The target is PrtN, a transcriptional regulator of pyocin genes from Gammaproteobacteria: MPRQETVELVYRIFGDVLVPLEQVRERWFRNLNKENFSKALACGRIALPVTTLDDSHKAMQFVALDHLAAYVDQRANQAG

The starting binder is a nanobody, numbered sequentially along its chain rather than by an antibody scheme: EVQLAESGGGLVEPGGSLRLSCAASGRTSGIHIMGWGRQAPGKQRELVATILDSGITIYVDSVKGRFTISRDNAKNTVYLQMNSLKPEDTAVYYCNAVRRLSPYTARESWGQGTQVTVSS

Backbone model:
Amino acid sequence: MPRQETVELVYRIFGDVLVPLEQVRERWFRNLNKENFSKALACGRIALPVTTLDDSHKAMQFVALDHLAAYVDQRANQAG
Amino acid sequence: EVQLAESGGGLVEPGGSLRLSCAASGRTSGIHIMGWGRQAPGKQRELVATILDSGITIYVDSVKGRFTISRDNAKNTVYLQMNSLKPEDTAVYYCNAVRRLSPYTARESWGQGTQVTVSS
């Protein structure tokens, strides 16, 4: 469960509670192109749950805000 | 399918209060996110307040300290208590919900909206 402060910080960065996957790549993983980012997610190298909106016209992919905040908290804990 | 019904909108003077309700019915298991957005004439819809299934709440800066989101799990209902209302708060307020269908898929639903008008 992420910290409230981390959720608020990530919200200020992205401005959304369902963040389009490409925005996550552009802001936090710009060193990876779309193909390599997708592979890193699929193989678990980047531990972020990806959610597909079932009723979206193109099955658009998102990361929920609390999952982004949890990712930040997890990496901060690994540094300790 | 989750269905969302908003109520509680109306006309109020600046400084006044309103309480919006959003009742979720139908397929309500697995709701991850509920919240409120608003759309003023000529503007894009913006998120106002959100409550996660963990109980974490998030507010846009313009409403912090004035608006409070809460939920009643027994009724599958979320509330938006709006205090110290300003003319800038005038908008159609929409409830939304994101329901998890599986570990990898979700569905977003929006209500039809309720009008809030703050006028001197």

The site has three parts. The binder's CDR2 lies along the target's N-terminus and the helix carrying Q4, V7 and Y11. In the middle, binder I33, L47, T50 and V98 cover the hydrophobic target pair V17 and L18, while binder H32 hydrogen-bonds to target D66. CDR3 pairs its backbone with the target loop running from V50 to D55, and binder R107 forms a salt bridge with target D54. All structures and binding effects described here are computed, not measured.

Step 1 applies H32L, I56K and A106N to the starting design and comes out far behind in the prediction. Leucine cannot make the hydrogen bond that H32 offers target D66. K56 still touches target V7, but exchanges M1 and P2 for R3 and Q4, bringing a positive charge near an arginine. N106 adds a hydrogen bond to target T51, apparently too little to compensate.

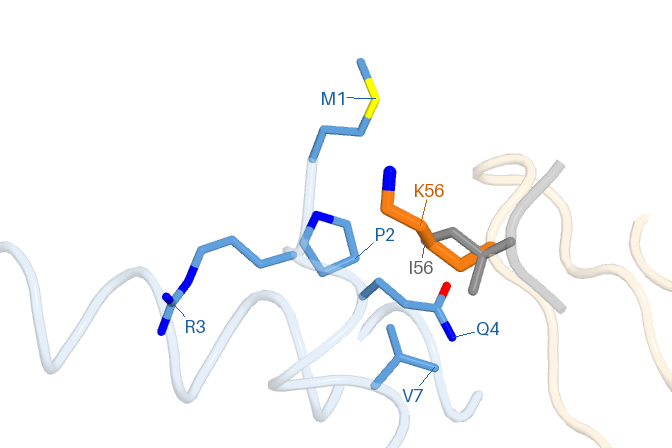
I56K beside target M1, P2, R3, Q4 and V7, with the old side chain gray, the new one orange and the target's residues blue. Dashes in these pictures mark polar contacts in a single prediction; the description keeps to bonds found in a majority of the models.

Step 2 combines T50R, S54D and V98L, and is expected to hurt badly. The original residues rest against target V17, M1 and L18, respectively, and the variant cannot be placed reliably. Putting charges beside two nonpolar side chains is a plausible cause.

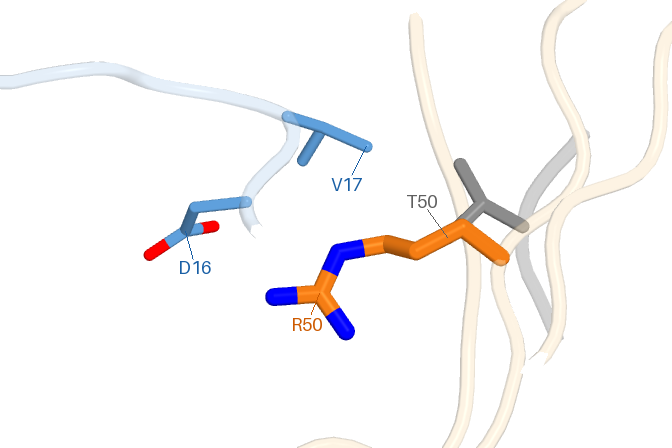
T50R with target D16 and V17.

In step 3, T57S and V98F are computed to be unfavorable. Serine preserves the backbone hydrogen bond to target Q4, and phenylalanine reaches beyond target L18 to V17 and L53. However, binder H32 loses its bond to target D66 and binder I33 leaves target V17, so the larger ring may be crowding CDR1.

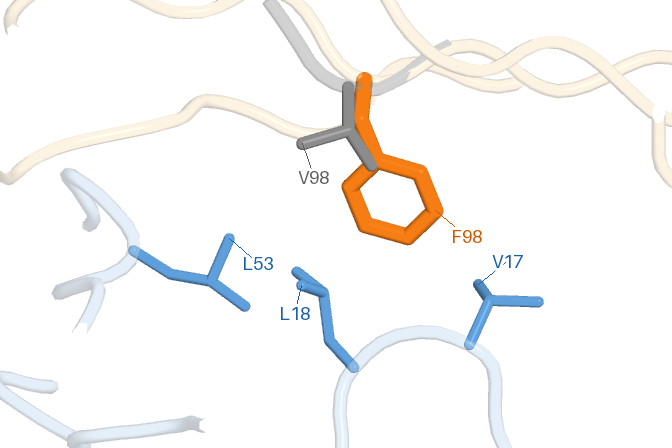
V98F among target V17, L18 and L53.

Step 4, Y59W with R107E, is expected to reduce affinity sharply. Binder Y59 only grazes target Y11, whereas R107 pairs with target D54. The variant's binding geometry is uncertain, but turning that attraction into repulsion could explain the loss.

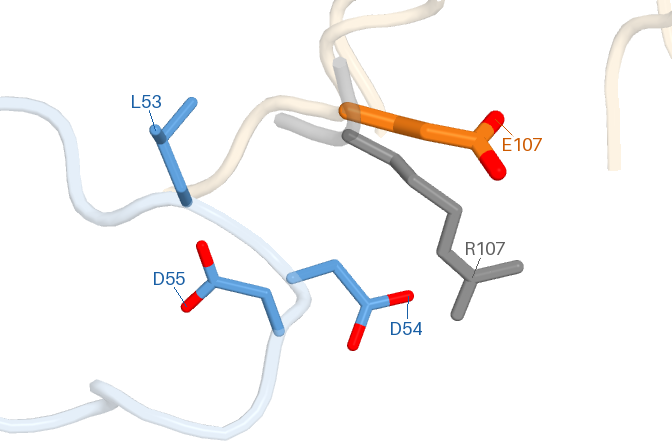
R107E near target L53, D54 and D55.

T50D, Y104L and R107I make up step 5, which is computed to be strongly unfavorable. I107 gives up the salt bridge and just brushes target L53, while D50 presses a carboxylate against target V17, probably at a cost in lost hydration. L104 keeps the backbone pairing with target T52, which needs no particular side chain.

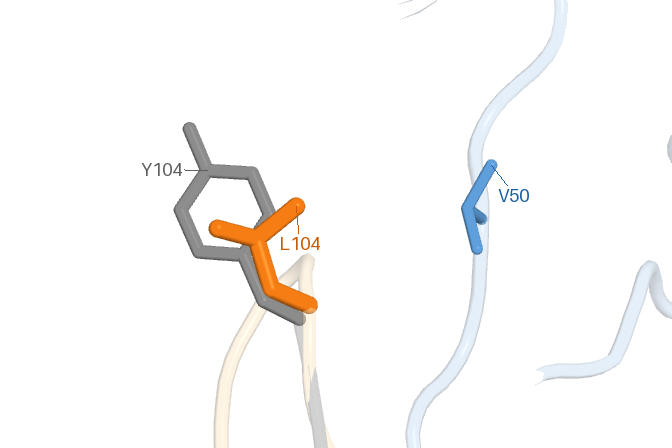
Y104L next to target V50.

Step 6 tries S54V, V98K and Y104W, and the prediction puts it far behind. No dependable complex emerges. Lysine seems a poor substitute for a valine lying on target L18, although the replacements near target M1 and T52 may contribute.

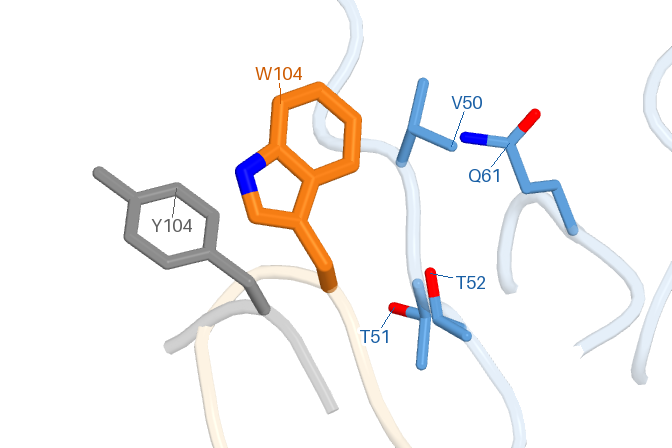
Y104W laid onto the earlier design's pose, with target V50, T51, T52 and Q61.

Step 7 pairs D53S with R107S and is expected to hurt considerably. S53 removes a negative charge from beside target D66 but finds no lasting contact, and binder L52 slips off D66. S107 cannot bridge to target D54. Those losses seem to outweigh any relief from repulsion.

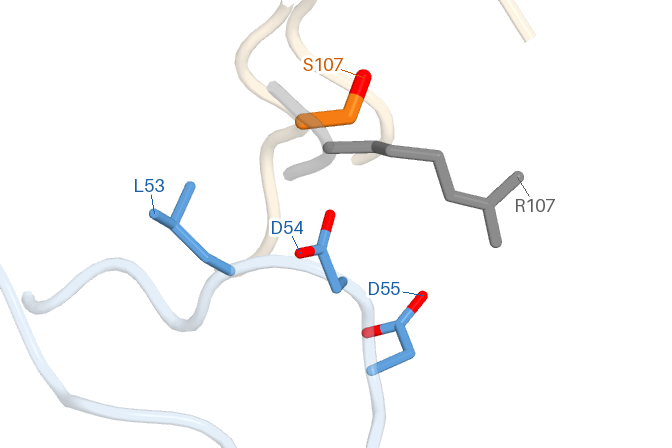
R107S with target L53, D54 and D55.

With S54I, I56F and A106T, step 8 lands far behind in the prediction. The binder shifts: positions 54 and 56 leave the target's N-terminus for its L53, with F56 also reaching target L18. Position 106 loses its backbone bonds to target T52 and D54. The bulkier hydrophobic residues may draw CDR2 to a competing patch.

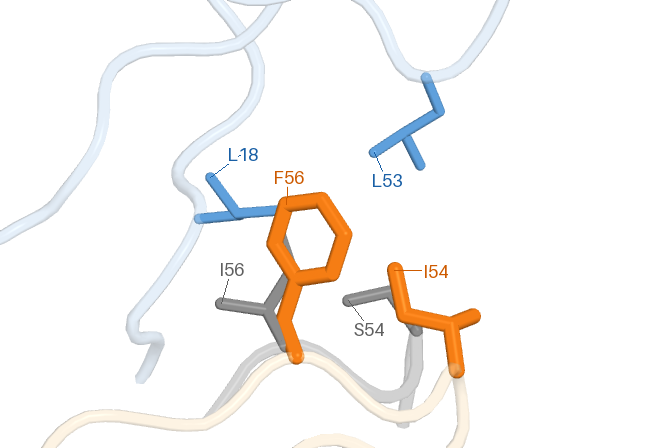
I56F and S54I with target L18 and L53, the old binder laid onto the new pose.

Step 9 introduces I58V and A106D, which together are expected to enhance affinity. The smaller V58 keeps target V7 and Y11 and trades L65 for E8. D106 retains the backbone pairing with target T52 and adds hydrogen bonds to T51, whose hydroxyl suits a carboxylate. This anchoring may be why the design can afford to lose the salt bridge from binder R107 to target D54. Both replacements carry forward into the incumbent, the best design so far.

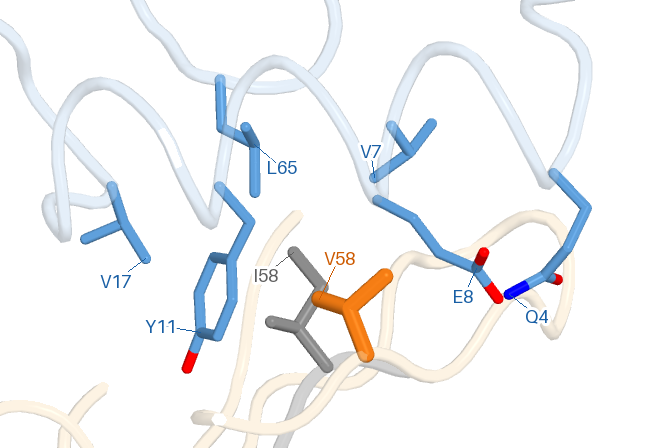
I58V among target Q4, V7, E8, Y11, V17 and L65.

Step 10 adds T50F, Y104L and T105I, and is computed to be much less favorable than the incumbent. F50 reaches target L65 but cannot hydrogen-bond to target Y11 as T50 now does. I105 forfeits threonine's bonds to target T51 and D55, and L104 keeps only the backbone pairing with target T52. Extra hydrophobic bulk seems a poor exchange for these polar contacts.

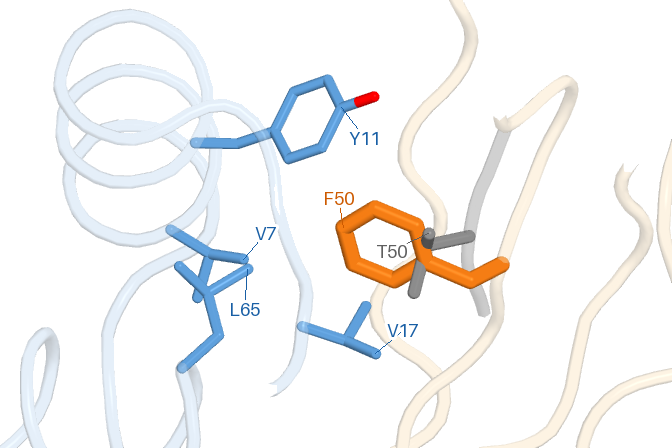
T50F with target V7, Y11, V17 and L65.

In step 11, L52D, R100G and P103Y are expected to reduce affinity greatly. The variant has no trustworthy placement, so the clues come from the incumbent. Binder L52 lies against target V7 and D66, an awkward spot for aspartate, and glycine cannot reproduce the bond from R100 to target H67. Binder P103 only skims target V50.

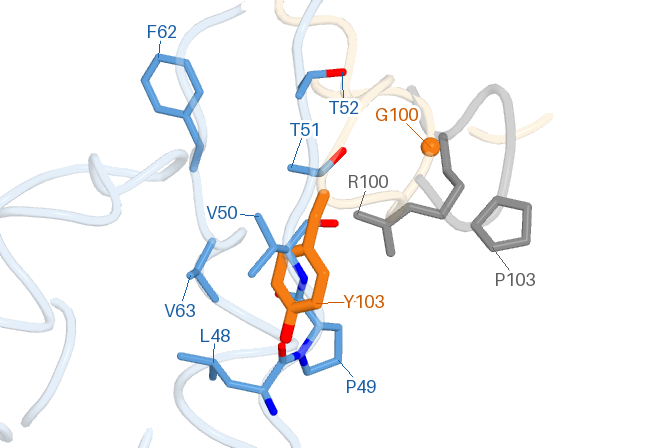
P103Y and R100G laid onto the earlier design's pose, with target L48, P49, V50, T51, T52, F62 and V63.

Step 12 brings I33K, I56R and Y104N, and trails far behind in the prediction. Charges replace isoleucines that cover target V17 and V7, which may matter more than the change at 104, whose bonds involve the backbone. The modelled complex is too uncertain to confirm this.

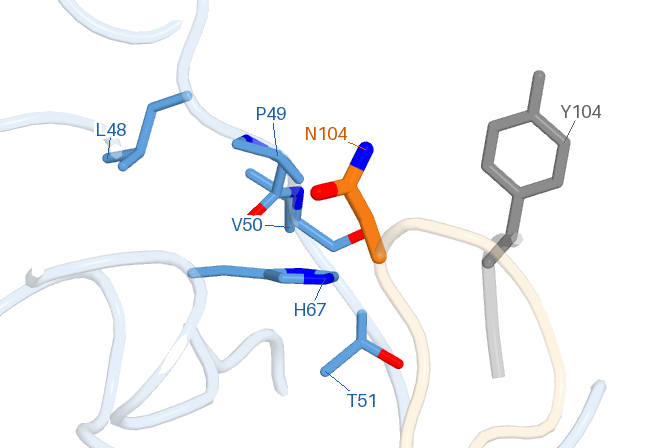
Y104N laid onto the earlier design's pose, with target L48, P49, V50, T51 and H67.

Step 13, T105R with R107S, comes out ahead in the prediction. Where threonine hydrogen-bonds to target D55, arginine forms a salt bridge, lies along target L53 and D54, and bonds to the backbone of L53. A long, positive side chain suits this acidic loop. Unlike in step 7, R107 has no salt bridge left to lose, so serine probably costs little. Both replacements join the incumbent.

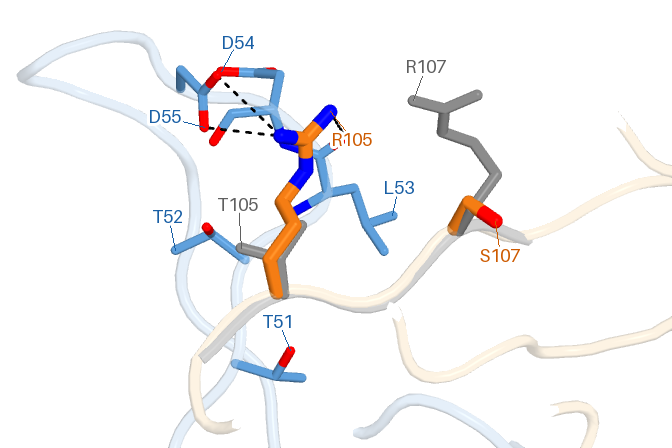
T105R and R107S along target T51, T52, L53, D54 and D55.

I33Q and R105K, in step 14, are expected to hurt a great deal. Glutamine puts a polar group where I33 meets target V17, and lysine keeps the charge at 105 but lacks arginine's broad hydrogen-bonding head. Either could matter, and no reliable structure settles the question.

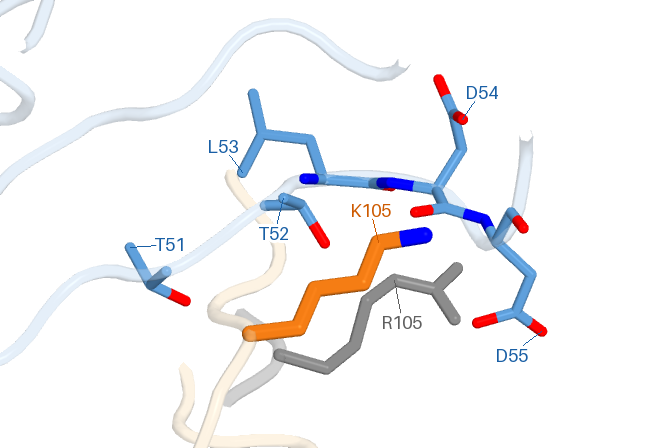
R105K laid onto the earlier design's pose, with target T51, T52, L53, D54 and D55.

Step 15 tests Y59L, V98F and Y104R, a set computed to be highly unfavorable. R104 keeps the backbone bonds to the target loop, and L59 loses only a faint touch on target Y11. F98 again spreads over target V17, L18 and L53, while binder H32 and I33 lose target D66. The echo of step 3 supports the idea of crowding.

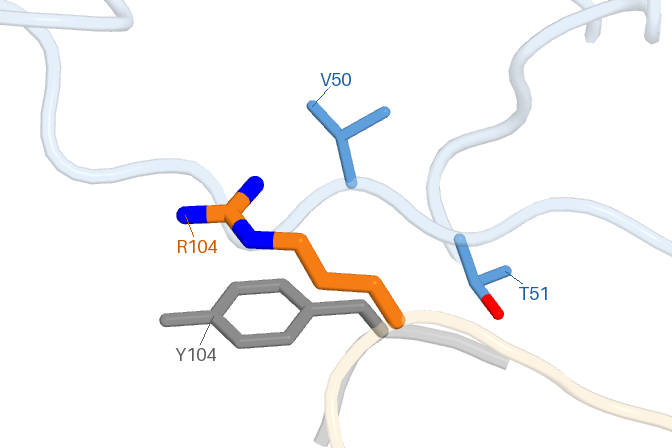
Y104R beside target V50 and T51.

For step 16, T50M and R105Q are expected to reduce affinity substantially. Neutral Q105 loses the salt bridge to target D55 and only skims the loop, while M50 keeps target V17 but not Y11. The whole binder moves, and its T57 lets go of target Q4, suggesting that the replaced residues help hold it in register.

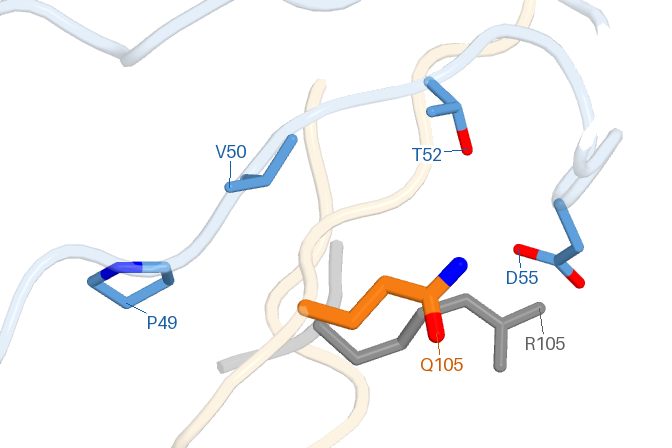
R105Q with target P49, V50, T52 and D55, the old binder laid onto the new pose.

Step 17 makes the replacements Y59M and R100D and falls far behind in the prediction. No convincing arrangement is found. Binder Y59 has little contact to lose, so suspicion falls on position 100, where an acid replaces the arginine bonded to target H67 on an already acidic surface.

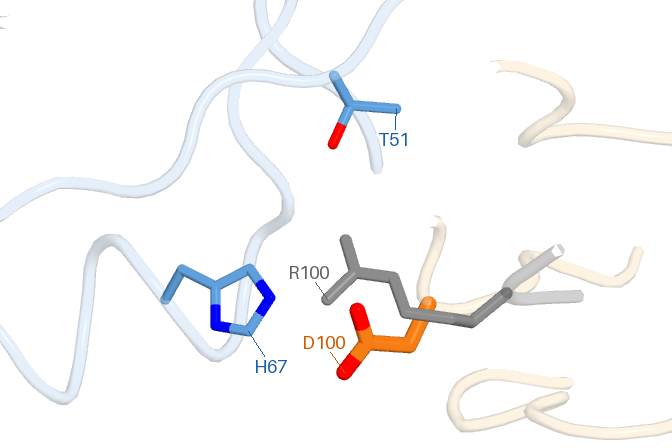
R100D with target T51 and H67.

In step 18, I56P, R100K and S102T are computed to be favorable. Proline keeps isoleucine's contacts with target Q4 and V7, K100 loses the hydrogen bond to target H67, and position 102 has no stable contact before or after. Binder T50 also loses target Y11. The contacts do not explain the gain, though proline might stiffen CDR2. All three pass into the incumbent.

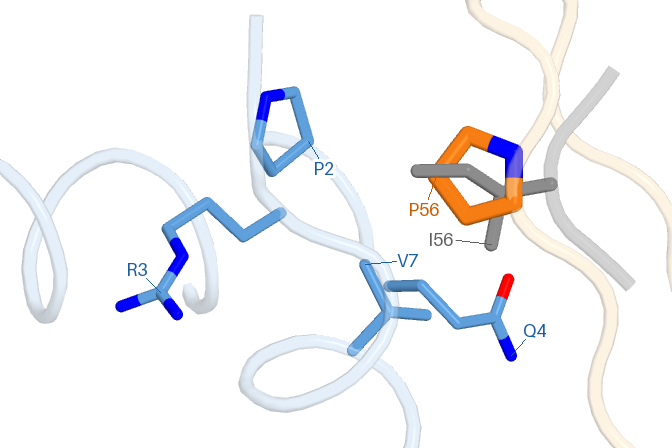
I56P beside target P2, R3, Q4 and V7.

Step 19 applies S54F, V98F and R105I, and is expected to hurt severely. Large rings replace small residues at target M1 and L18, and isoleucine cannot form the salt bridge to target D55. With the variant's placement in doubt, these possible costs remain inferences.

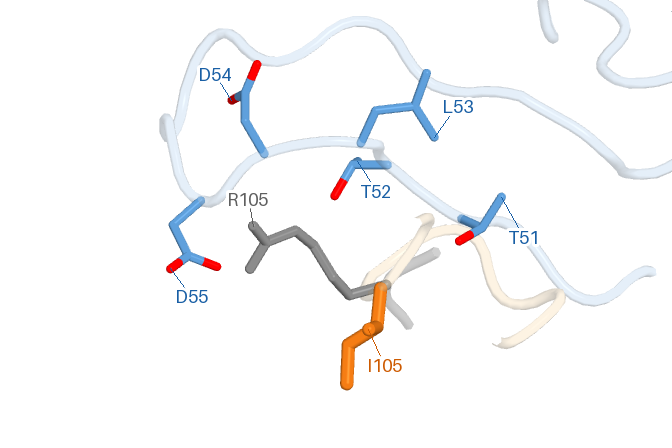
R105I laid onto the earlier design's pose, with target T51, T52, L53, D54 and D55.

The best design overall is that of step 18, which carries I56P, I58V, R100K, S102T, T105R, A106D and R107S. It comes out far ahead of the start in the prediction, with a confidently modelled interface.

Its sequence is: EVQLAESGGGLVEPGGSLRLSCAASGRTSGIHIMGWGRQAPGKQRELVATILDSGPTVYVDSVKGRFTISRDNAKNTVYLQMNSLKPEDTAVYYCNAVRKLTPYRDSESWGQGTQVTVSS

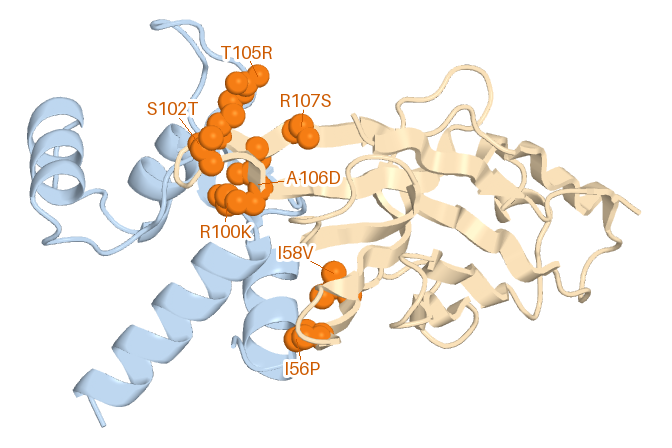
The whole final complex, with the target pale blue, the binder pale orange and the side chains that differ from the start as orange spheres.

Against PrtN, the predictions favor a CDR3 that pairs its backbone with target T52 through positions 104 and 106, supported by an aspartate at 106 for target T51 and an arginine at 105 for target D55. On the target's N-terminal helix, they favor compact nonpolar residues such as binder P56 and V58, with T57 keeping its backbone bond to target Q4. Over target V17 and L18, they favor modest, uncharged side chains such as binder I33, T50 and V98, with H32 bonded to target D66.

Designs fare worse with charges on that hydrophobic center, phenylalanine at binder 98, bulky hydrophobic residues at binder 54, or new acids at binder 52, 100 or 107. They also fall behind when R105 is replaced. Every step changes several residues at once, so these predicted preferences are firmer for the combinations than for any single replacement.